# Antibody Fv against citrate lyase acyl carrier protein from Tissierellia

Target (residues unprefixed): MTITCGYERKSDCVVTVMLTDGDIDIEIYSKIEKLFGNQMRNAVKGGAEDLGVKGAKIIVNDFGALDFVIKARTKTALREAMSRRG

Starting Fv (heavy chain H:, light chain L:, each numbered sequentially): VH: EVQLQQSGPGLVKPSQTLSLTCAISGDSVNKKDRFWNWIRQSPSRGLEWLGRTNASKQVLNDYAVSVKSRITINPDTSKNQFSLQLNSVTPEDTAVYYCARELTSKKFPLIPTGLDVWGQGTMVTVSS VL: QAVVTQPASVSGSPGQSITISCTGTSSGVVTYNSFSWYQQHPGKAPKLIIYENSKRRSGISYRFSGSKSGNTASLTISGLQAEDEANYYCSSFNSELSFGGGTKVTVL

A model of the two together, with the target as the first chain:
């Protein structure tokens, strides 16, 4: 099950997730990854932790999103993936 | 030139497992961000996506809801191929089965954007 | 859940332009989609002609063009030729890859 959330537009992001039995695996695509990549990864990890998700592949395509947007899109995508797994 | 060559039996009895193999030349089954797909086609349901696998590092499998309880797709890096197993088949599983390579998108690596190379197809009949 | 709808048949005379529409249905929180188009002649595997809504695959005639507006994709074949007579399938992604029912193009 592959779920996407968000839009390719200014100040937003597209988060794509696949649940797995492994660990949380994050890839960030952003023009500002060099400076803010760890903050973005922490937002994604925080979203997964809030939902108790222990294994997922998570891709973030950033178009200038604030950390709380990234976290919200991540949680929305993960919730949908968990809902459809059942 | 990338080519996909399918093999497997064309006749399977009801309740048994349908098993097909797709051999890859000109590409690697474990290439980063590369997904390998199975599709089937029948007169009653048309083209139907069954699932896909990515075997770059951690195996990622993605199955259609309609078959997820019966399907397994396995990559085999040593033979550079991937397989389809569909358990507990019925006559409704009769179709032409295709393997296909998914285009790799660097921008959205998990989102399928097109199936650019197809195997030749295998007619599988499920009948007594 | 994604249902992809396209007309059962379209016909045109040689030299005309025809358009096949394809409407996807999104559900839940999935908001990104990408349409692709396949041509299939009898007895052959489908052949990718358009991907990412409007990108033409290498080697495909410029007579084929694709576009998208919202959840509706369009394939246009200009300068219709006898060899264009085939089945055409749209495909979209919405958590799963889905194919339309196919459109038989007849060249009169």
């Amino acid at each position: 099950m592959t779920i996407t959330c968000g839009y390719e537009r200014k100040s937003d992001c597209v988060v794509t997730v696949m649940l797995t039995d492994g660990d949380i695996d994050i890839e960030i695509y952003s023009k500002i990854e060099k400076l803010f990549g760890n903050q973005m990864r922490n937002a994604v990890k925080g979203g997964a932790e809030d939902l108790g998700v222990k294994g997922a592949k998570i891709i973030v395509n950033d178009f200038g999103a604030l950390d709380f947007v990234i976290k919200a899109r991540t949680k929305t995508a993960l919730r949908e993936a968990m809902s459809r797994r059942g | 030139e990338v080519q996909l060559q399918q093999s497997g039996p064309g006749l399977v009895k009801p309740s048994q497992t349908l098993s097909l193999t797709c051999a890859i030349s000109g590409d690697s089954v474990n290439k980063k961000d590369r997904f390998w797909n199975w599709i089937r086609q029948s007169p009653s349901r048309g083209l139907e996506w069954l699932g896909r696998t990515n075997a770059s590092k951690q195996v990622l499998n993605d199955y259609a809801v309609s078959v997820k309880s019966r399907i397994t797709i396995n990559p085999d890096t040593s033979k550079n191929q991937f397989s389809l197993q569909l358990n507990s088949v019925t006559p409704e599983d009769t179709a032409v089965y295709y393997c296909a390579r998914e285009l790799t998108s660097k921008k959205f690596p998990l989102i399928p954007t097109g199936l650019d190379v197809w195997g030749q197809g295998t007619m599988v009949t499920v009948s007594s | 859940q994604a249902v992809v709808t396209q007309p059962a048949s379209v016909s045109g005379s040689p030299g005309q332009s025809i358009t096949i529409s394809c409407t996807g249905t999104s559900s839940g929180v999935v908001t990104y989609n990408s349409f692709s188009w396949y041509q299939q002649h009898p007895g052959k595997a489908p052949k990718l002609i358009i991907y990412e809504n409007s990108k033409r695959r290498s080697g495909i005639s410029y007579r084929f063009s694709g576009s998208k507006s919202g959840n509706t994709a369009s394939l246009t074949i200009s300068g219709l030729q006898a060899e264009d007579e085939a089945n055409y399938y749209c495909s979209s992604f919405n958590s799963e890859l889905s194919f339309g029912g196919g459109t038989k193009v007849t060249v009169l």

All structures and binding outcomes here were computed, not measured.

## CDR-H3 and its neighbours on the target's strands

Step 1 put methionine in place of H:Leu60, alanine in place of H:Asn61, isoleucine in place of H:Leu110 and proline in place of L:Ser27, and was predicted to weaken binding greatly. Both leucines had lain against target Met18 and Lys57. Neither replacement reached Lys57, and H:Ile110 kept only Thr16 and Ile59, perhaps because isoleucine branches closer to the backbone.

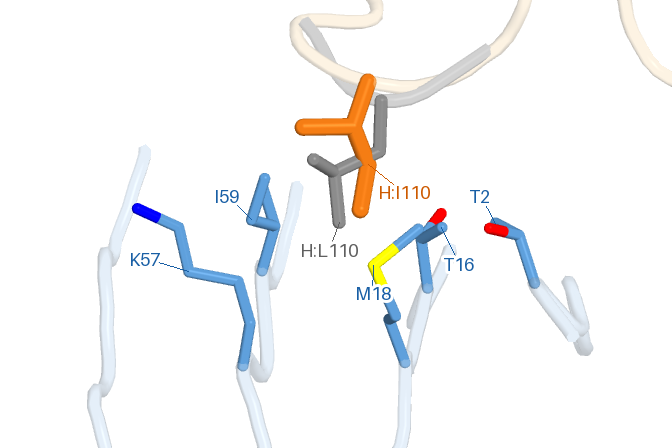
Isoleucine in place of H:Leu110 near Thr16, Met18 and Ile59, with the old side chain gray, the new orange and target residues blue. The close-ups each come from a single predicted structure, whose polar contacts are dashed; the text counts only contacts that most of the models share.

Step 2, again from the starting design, tried histidine in place of H:Phe35 and tyrosine in place of both H:Leu110 and L:Thr31. Predicted binding weakened. The more polar histidine left Met18, H:Tyr110 lost Thr16, and L:Tyr31 stayed against Tyr7 without threonine's hydrogen bond to the Gly6 backbone.

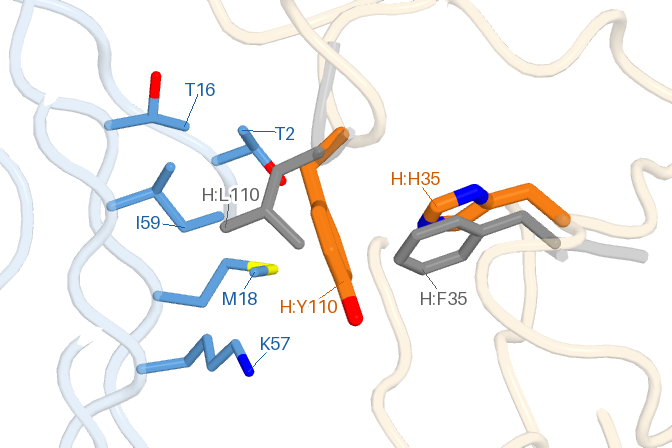
Tyrosine in place of H:Leu110 and histidine in place of H:Phe35, near Thr16 and Met18.

In step 3, isoleucine in place of H:Val59, glutamate in place of H:Lys106 and glycine in place of L:Ser95 left predicted binding about unchanged and were not kept. Glycine traded a hydrogen bond to Arg84 for a backbone pairing with Thr2, possibly an even exchange. The mutated heavy-chain positions had little or no target contact.

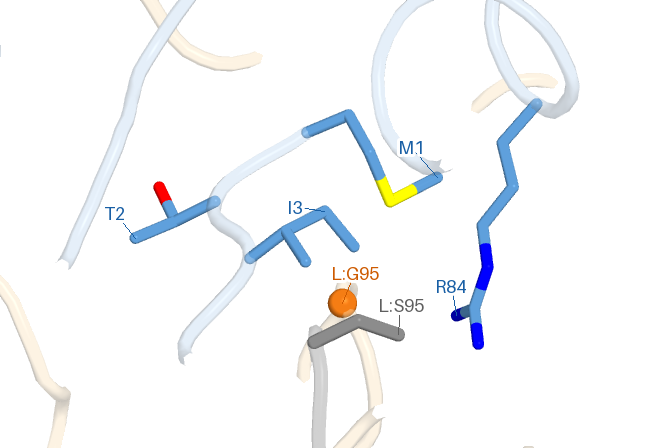
Glycine in place of L:Ser95, near Thr2 and Arg84.

Step 4 combined valine in place of H:Pro109, phenylalanine in place of H:Leu110, methionine in place of L:Ser27 and asparagine in place of L:Phe93. It was predicted to impair binding severely. H:Val109 lost Tyr29, H:Phe110 lost Thr16 and L:Asn93 lost Thr2, suggesting a looser fit at several points.

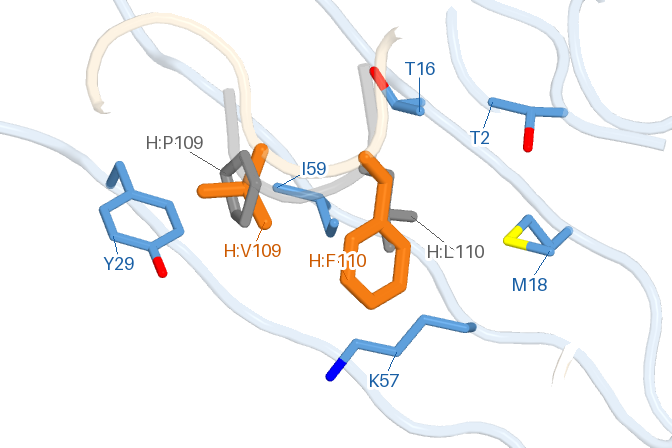
Phenylalanine in place of H:Leu110 and valine in place of H:Pro109, near Thr16, Tyr29 and Ile59.

## The surfaces around Glu27, Met18 and Thr2

Step 5 introduced tyrosine in place of H:Asp33 and arginine in place of both H:Gln58 and L:Asn94. It was predicted to improve binding and became the current lead. Aspartate had sat near the similarly negative Glu27, whereas tyrosine hydrogen-bonded to Glu27 and Lys57 and packed against both and Ile59. The arginines only grazed the target, so replacing repulsion with contact was the likeliest explanation, though it was not tested alone.

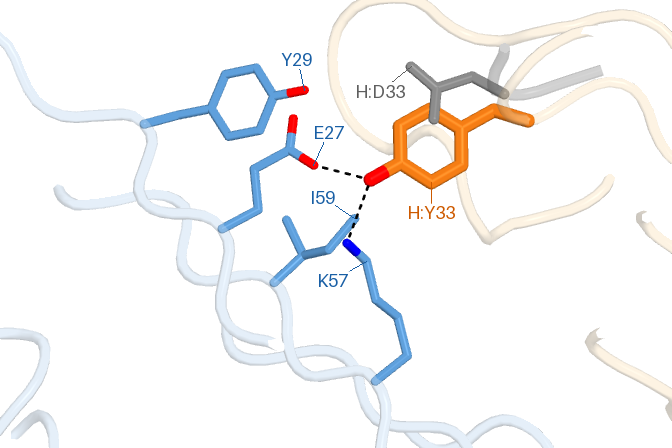
Tyrosine in place of H:Asp33, near Glu27, Lys57 and Ile59.

Step 6 put serine in place of both H:Arg52 and L:Arg94, with phenylalanine in place of H:Leu110. Predicted binding weakened sharply. In the current lead, H:Arg52 hydrogen-bonded to Thr2 and H:Leu110 covered Thr16, Met18 and Ile59. The variant could not be placed reliably, so its contacts were unknown.

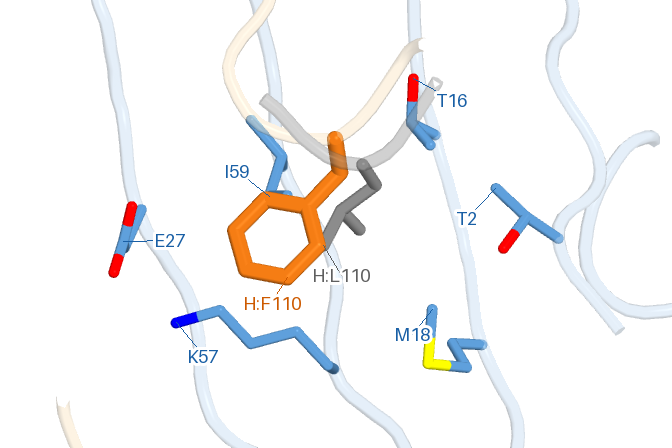
Phenylalanine in place of H:Leu110, with Thr16, Met18 and Ile59.

In step 7, tryptophan in place of H:Phe35, glutamine in place of H:Thr104 and glycine in place of L:Ser95 were predicted to strengthen binding, and all were carried forward. Tryptophan kept an aromatic face on Met18, glycine again paired with the Thr2 backbone, and L:Thr31 and L:Tyr32 gained contacts with Thr4. H:Gln104 stayed off the target, and some heavy-chain contacts lapsed. Since the same glycine had brought no net gain in step 3, the larger ring or the changed background may have mattered.

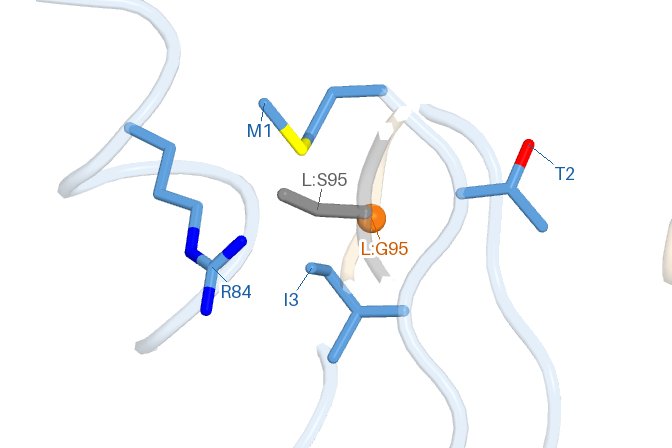
Glycine in place of L:Ser95, near Met1, Thr2 and Arg84.

Step 8 tried serine in place of H:Arg52 and isoleucine in place of both H:Leu110 and L:Glu96, and was predicted to impair binding greatly. The original residues had touched Thr2, the Thr16–Met18–Ile59 patch and Met1, respectively. No dependable model of the complex emerged to explain the loss.

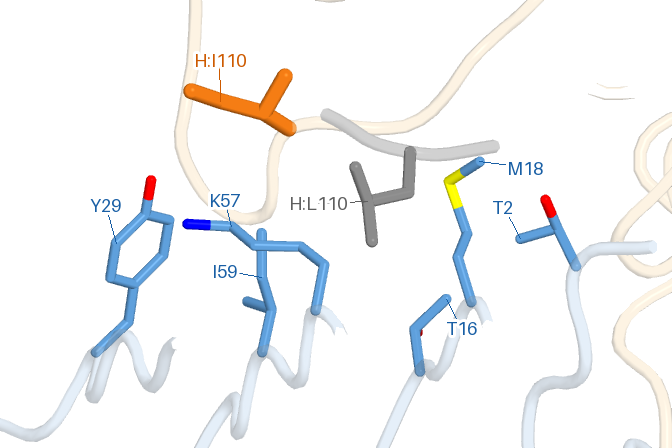
Isoleucine in place of H:Leu110, overlaid on the earlier design's pose, with Thr16, Met18 and Ile59.

With methionine in place of H:Trp35, threonine in place of H:Arg52 and glutamine in place of H:Leu110, step 9 was predicted to weaken binding drastically. Its position on the target was uncertain. Losing the ring on Met18 and the arginine at Thr2, while making a hydrophobic contact polar, could all have contributed.

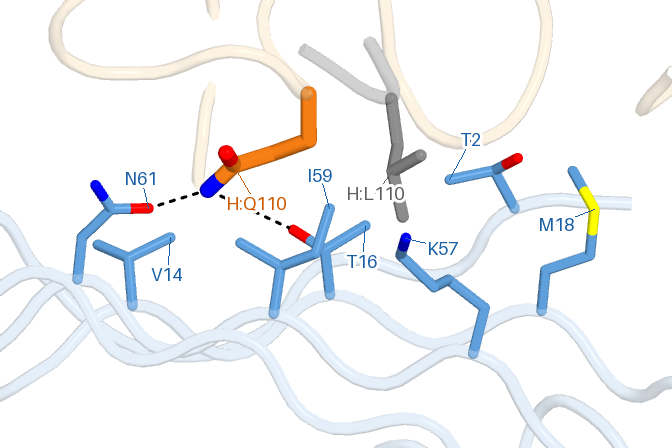
Glutamine in place of H:Leu110, with Thr16, Met18 and Ile59.

## Thr4, Val14 and the adjoining strands

Step 10 brought glycine in place of H:Ser56, aspartate in place of H:Glu102, valine in place of L:Tyr32 and proline in place of L:Arg57. Predicted binding improved, making this the current lead. Tyrosine had rested on Thr4 alone, while the compact valine also reached Val14 and hydrogen-bonded to Thr4 through its backbone. The other mutations made no lasting target contact, although they might have altered loop shape.

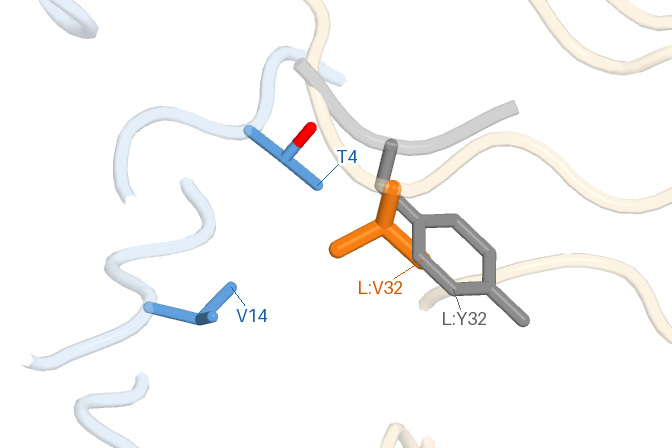
Valine in place of L:Tyr32, near Thr4 and Val14.

Step 11 used tyrosine in place of both H:Leu60 and L:Gly95, and phenylalanine in place of H:Leu110. It was predicted to impair binding. The tyrosines added hydrogen bonds to Asp25 and Arg84, but H:Phe110 and H:Ile111 lost Thr16, and H:Tyr33 lost its bond to Lys57. The new contacts apparently did not repay that disruption.

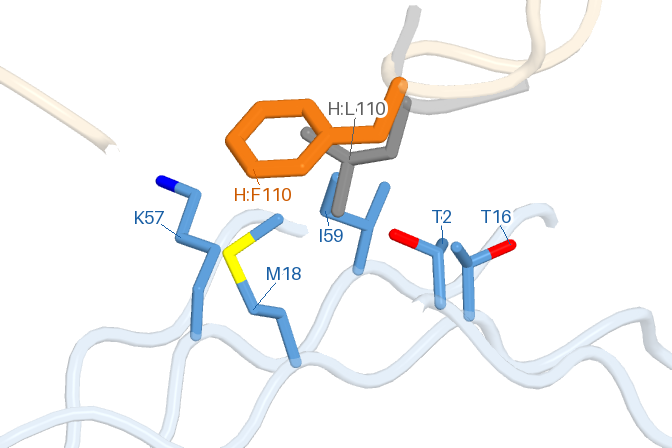
Phenylalanine in place of H:Leu110, near Thr16, Met18 and Lys57.

In step 12, aspartate in place of both H:Asn61 and H:Phe108, with leucine in place of H:Lys106, was predicted to weaken binding. Phenylalanine had covered target Val14 and Asn61, whereas H:Asp108 touched Ile59 and hydrogen-bonded to Thr16. H:Lys107 also lost its backbone bond to target Asn61. A charge probably suited this partly hydrophobic surface less well than a ring.

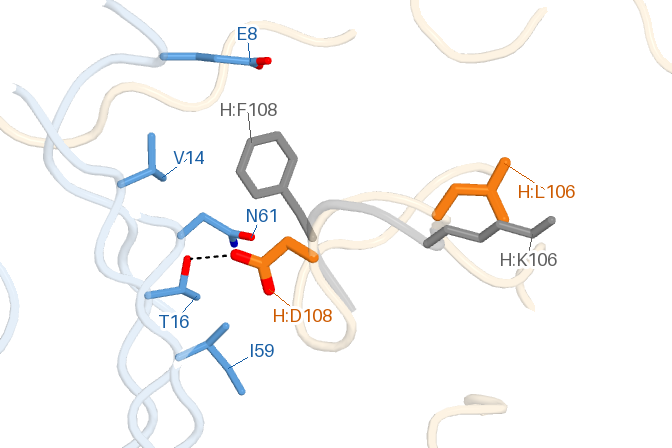
Aspartate in place of H:Phe108 and leucine in place of H:Lys106, with target Val14, Thr16 and Asn61.

## The strand from Asp25 to Tyr29

Step 13 put serine in place of H:Tyr33, histidine in place of H:Arg58 and leucine in place of both L:Val30 and L:Val32. Binding was predicted to weaken. Neither serine nor histidine engaged the target, which removed tyrosine's network around Glu27 and the salt bridges that H:Arg58 by then made with Asp23 and Asp25. Both leucines retained the valines' packing, though the backbone bond from L:Val32 to Thr4 disappeared.

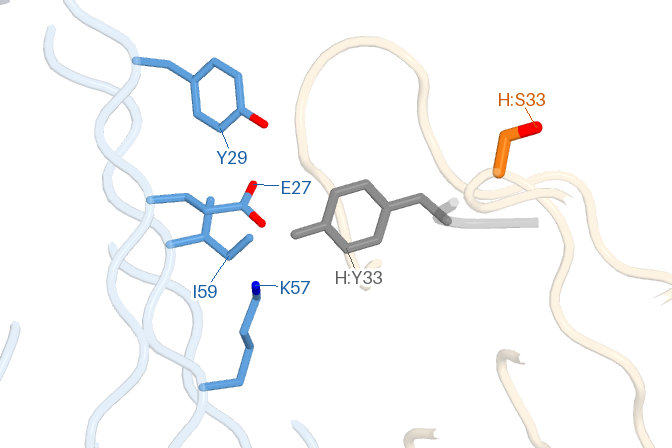
Serine in place of H:Tyr33, with Glu27, Lys57 and Ile59.

Step 14 tested leucine in place of both H:Arg52 and H:Pro109, with methionine in place of L:Phe93, and was predicted to impair binding severely. Arginine and phenylalanine had both met Thr2, while proline had rested on Tyr29 and perhaps stiffened CDR-H3. Without a trustworthy pose, the cause remained unresolved.

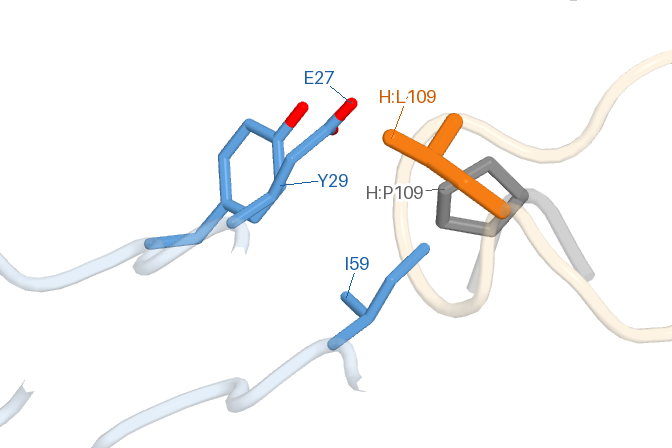
Leucine in place of H:Pro109, with Glu27, Tyr29 and Ile59.

## The light-chain loops and CDR-H3

Step 15 combined glutamine in place of H:Arg58, phenylalanine in place of H:Ile111 and arginine in place of both H:Asn61 and L:Gly95. Predicted binding weakened greatly. H:Gln58 exchanged the aspartate salt bridges for a hydrogen bond to Thr20. L:Arg95 gained a salt bridge to Glu80 but lost the Thr2 backbone pairing and approached the positive Arg84, so the charges probably matched less well overall.

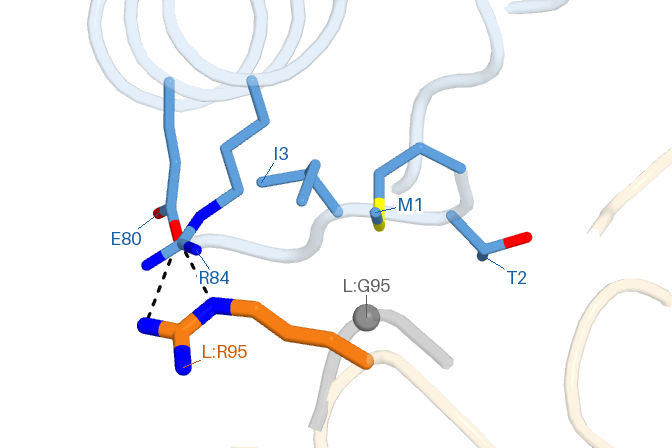
Arginine in place of L:Gly95, near Thr2, Glu80 and Arg84.

In step 16, leucine in place of H:Phe108, valine in place of L:Ser27, glycine in place of L:Val32 and tyrosine in place of L:Glu96 were predicted to impair binding sharply. H:Leu108 only brushed target Val14 and Asn61, and L:Gly32 let go of Thr4 and Val14. Shrinking both side chains likely left Val14 poorly covered.

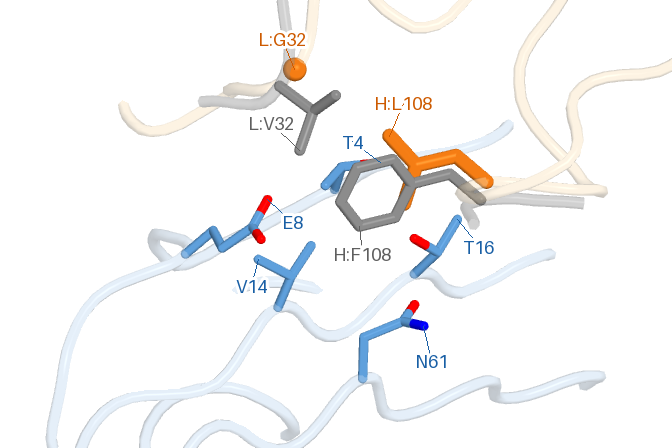
Leucine in place of H:Phe108 and glycine in place of L:Val32, with target Thr4, Val14 and Asn61.

Step 17 introduced tyrosine in place of H:Trp35, proline in place of H:Leu110, threonine in place of L:Ser27 and aspartate in place of L:Gly95. It was predicted to weaken binding greatly. The mutations replaced partners of Met18 and Thr2, and proline may have distorted CDR-H3, but the modelled complex was too uncertain to tell.

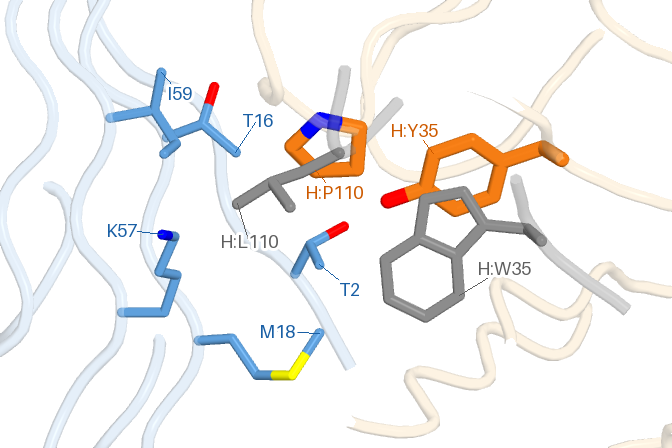
Proline in place of H:Leu110 and tyrosine in place of H:Trp35, with Thr16 and Met18.

## The whole interface

The best design came from step 10 and carried the mutations of steps 5, 7 and 10. Together they were predicted to improve binding greatly over the start.

Final Fv: VH: EVQLQQSGPGLVKPSQTLSLTCAISGDSVNKKYRWWNWIRQSPSRGLEWLGRTNAGKRVLNDYAVSVKSRITINPDTSKNQFSLQLNSVTPEDTAVYYCARDLQSKKFPLIPTGLDVWGQGTMVTVSS VL: QAVVTQPASVSGSPGQSITISCTGTSSGVVTVNSFSWYQQHPGKAPKLIIYENSKRPSGISYRFSGSKSGNTASLTISGLQAEDEANYYCSSFRGELSFGGGTKVTVL

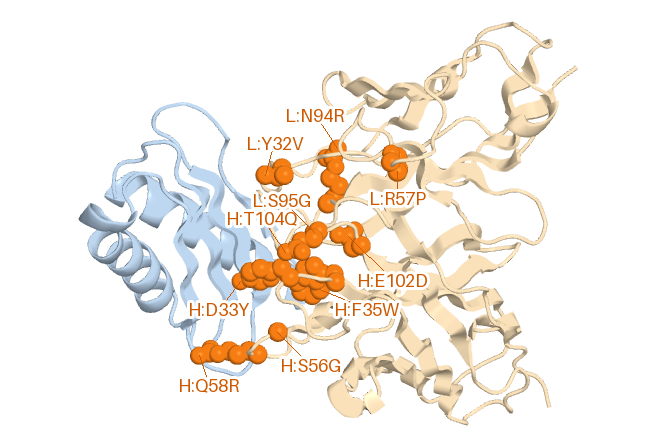
The final complex, with the target pale blue, the binder pale orange and side chains that differ from the start as orange spheres.

The predictions favored closely fitted hydrophobic cover on the target's strands: H:Leu110 across Thr16, Met18 and Ile59, H:Trp35 on Met18, H:Pro109 on Tyr29, and H:Phe108 with L:Val32 on Val14. Around these, they favored H:Tyr33 bonding to Glu27 and Lys57, positive H:Arg58 beside Asp23 and Asp25, and H:Arg52, L:Phe93 and the small L:Gly95 at Thr2.

They disfavored like charges near Glu27 or Arg84 and smaller side chains over Val14. Every variant that replaced H:Leu110 or H:Arg52 had weaker predicted binding, so both looked worth preserving, although neither was ever mutated alone.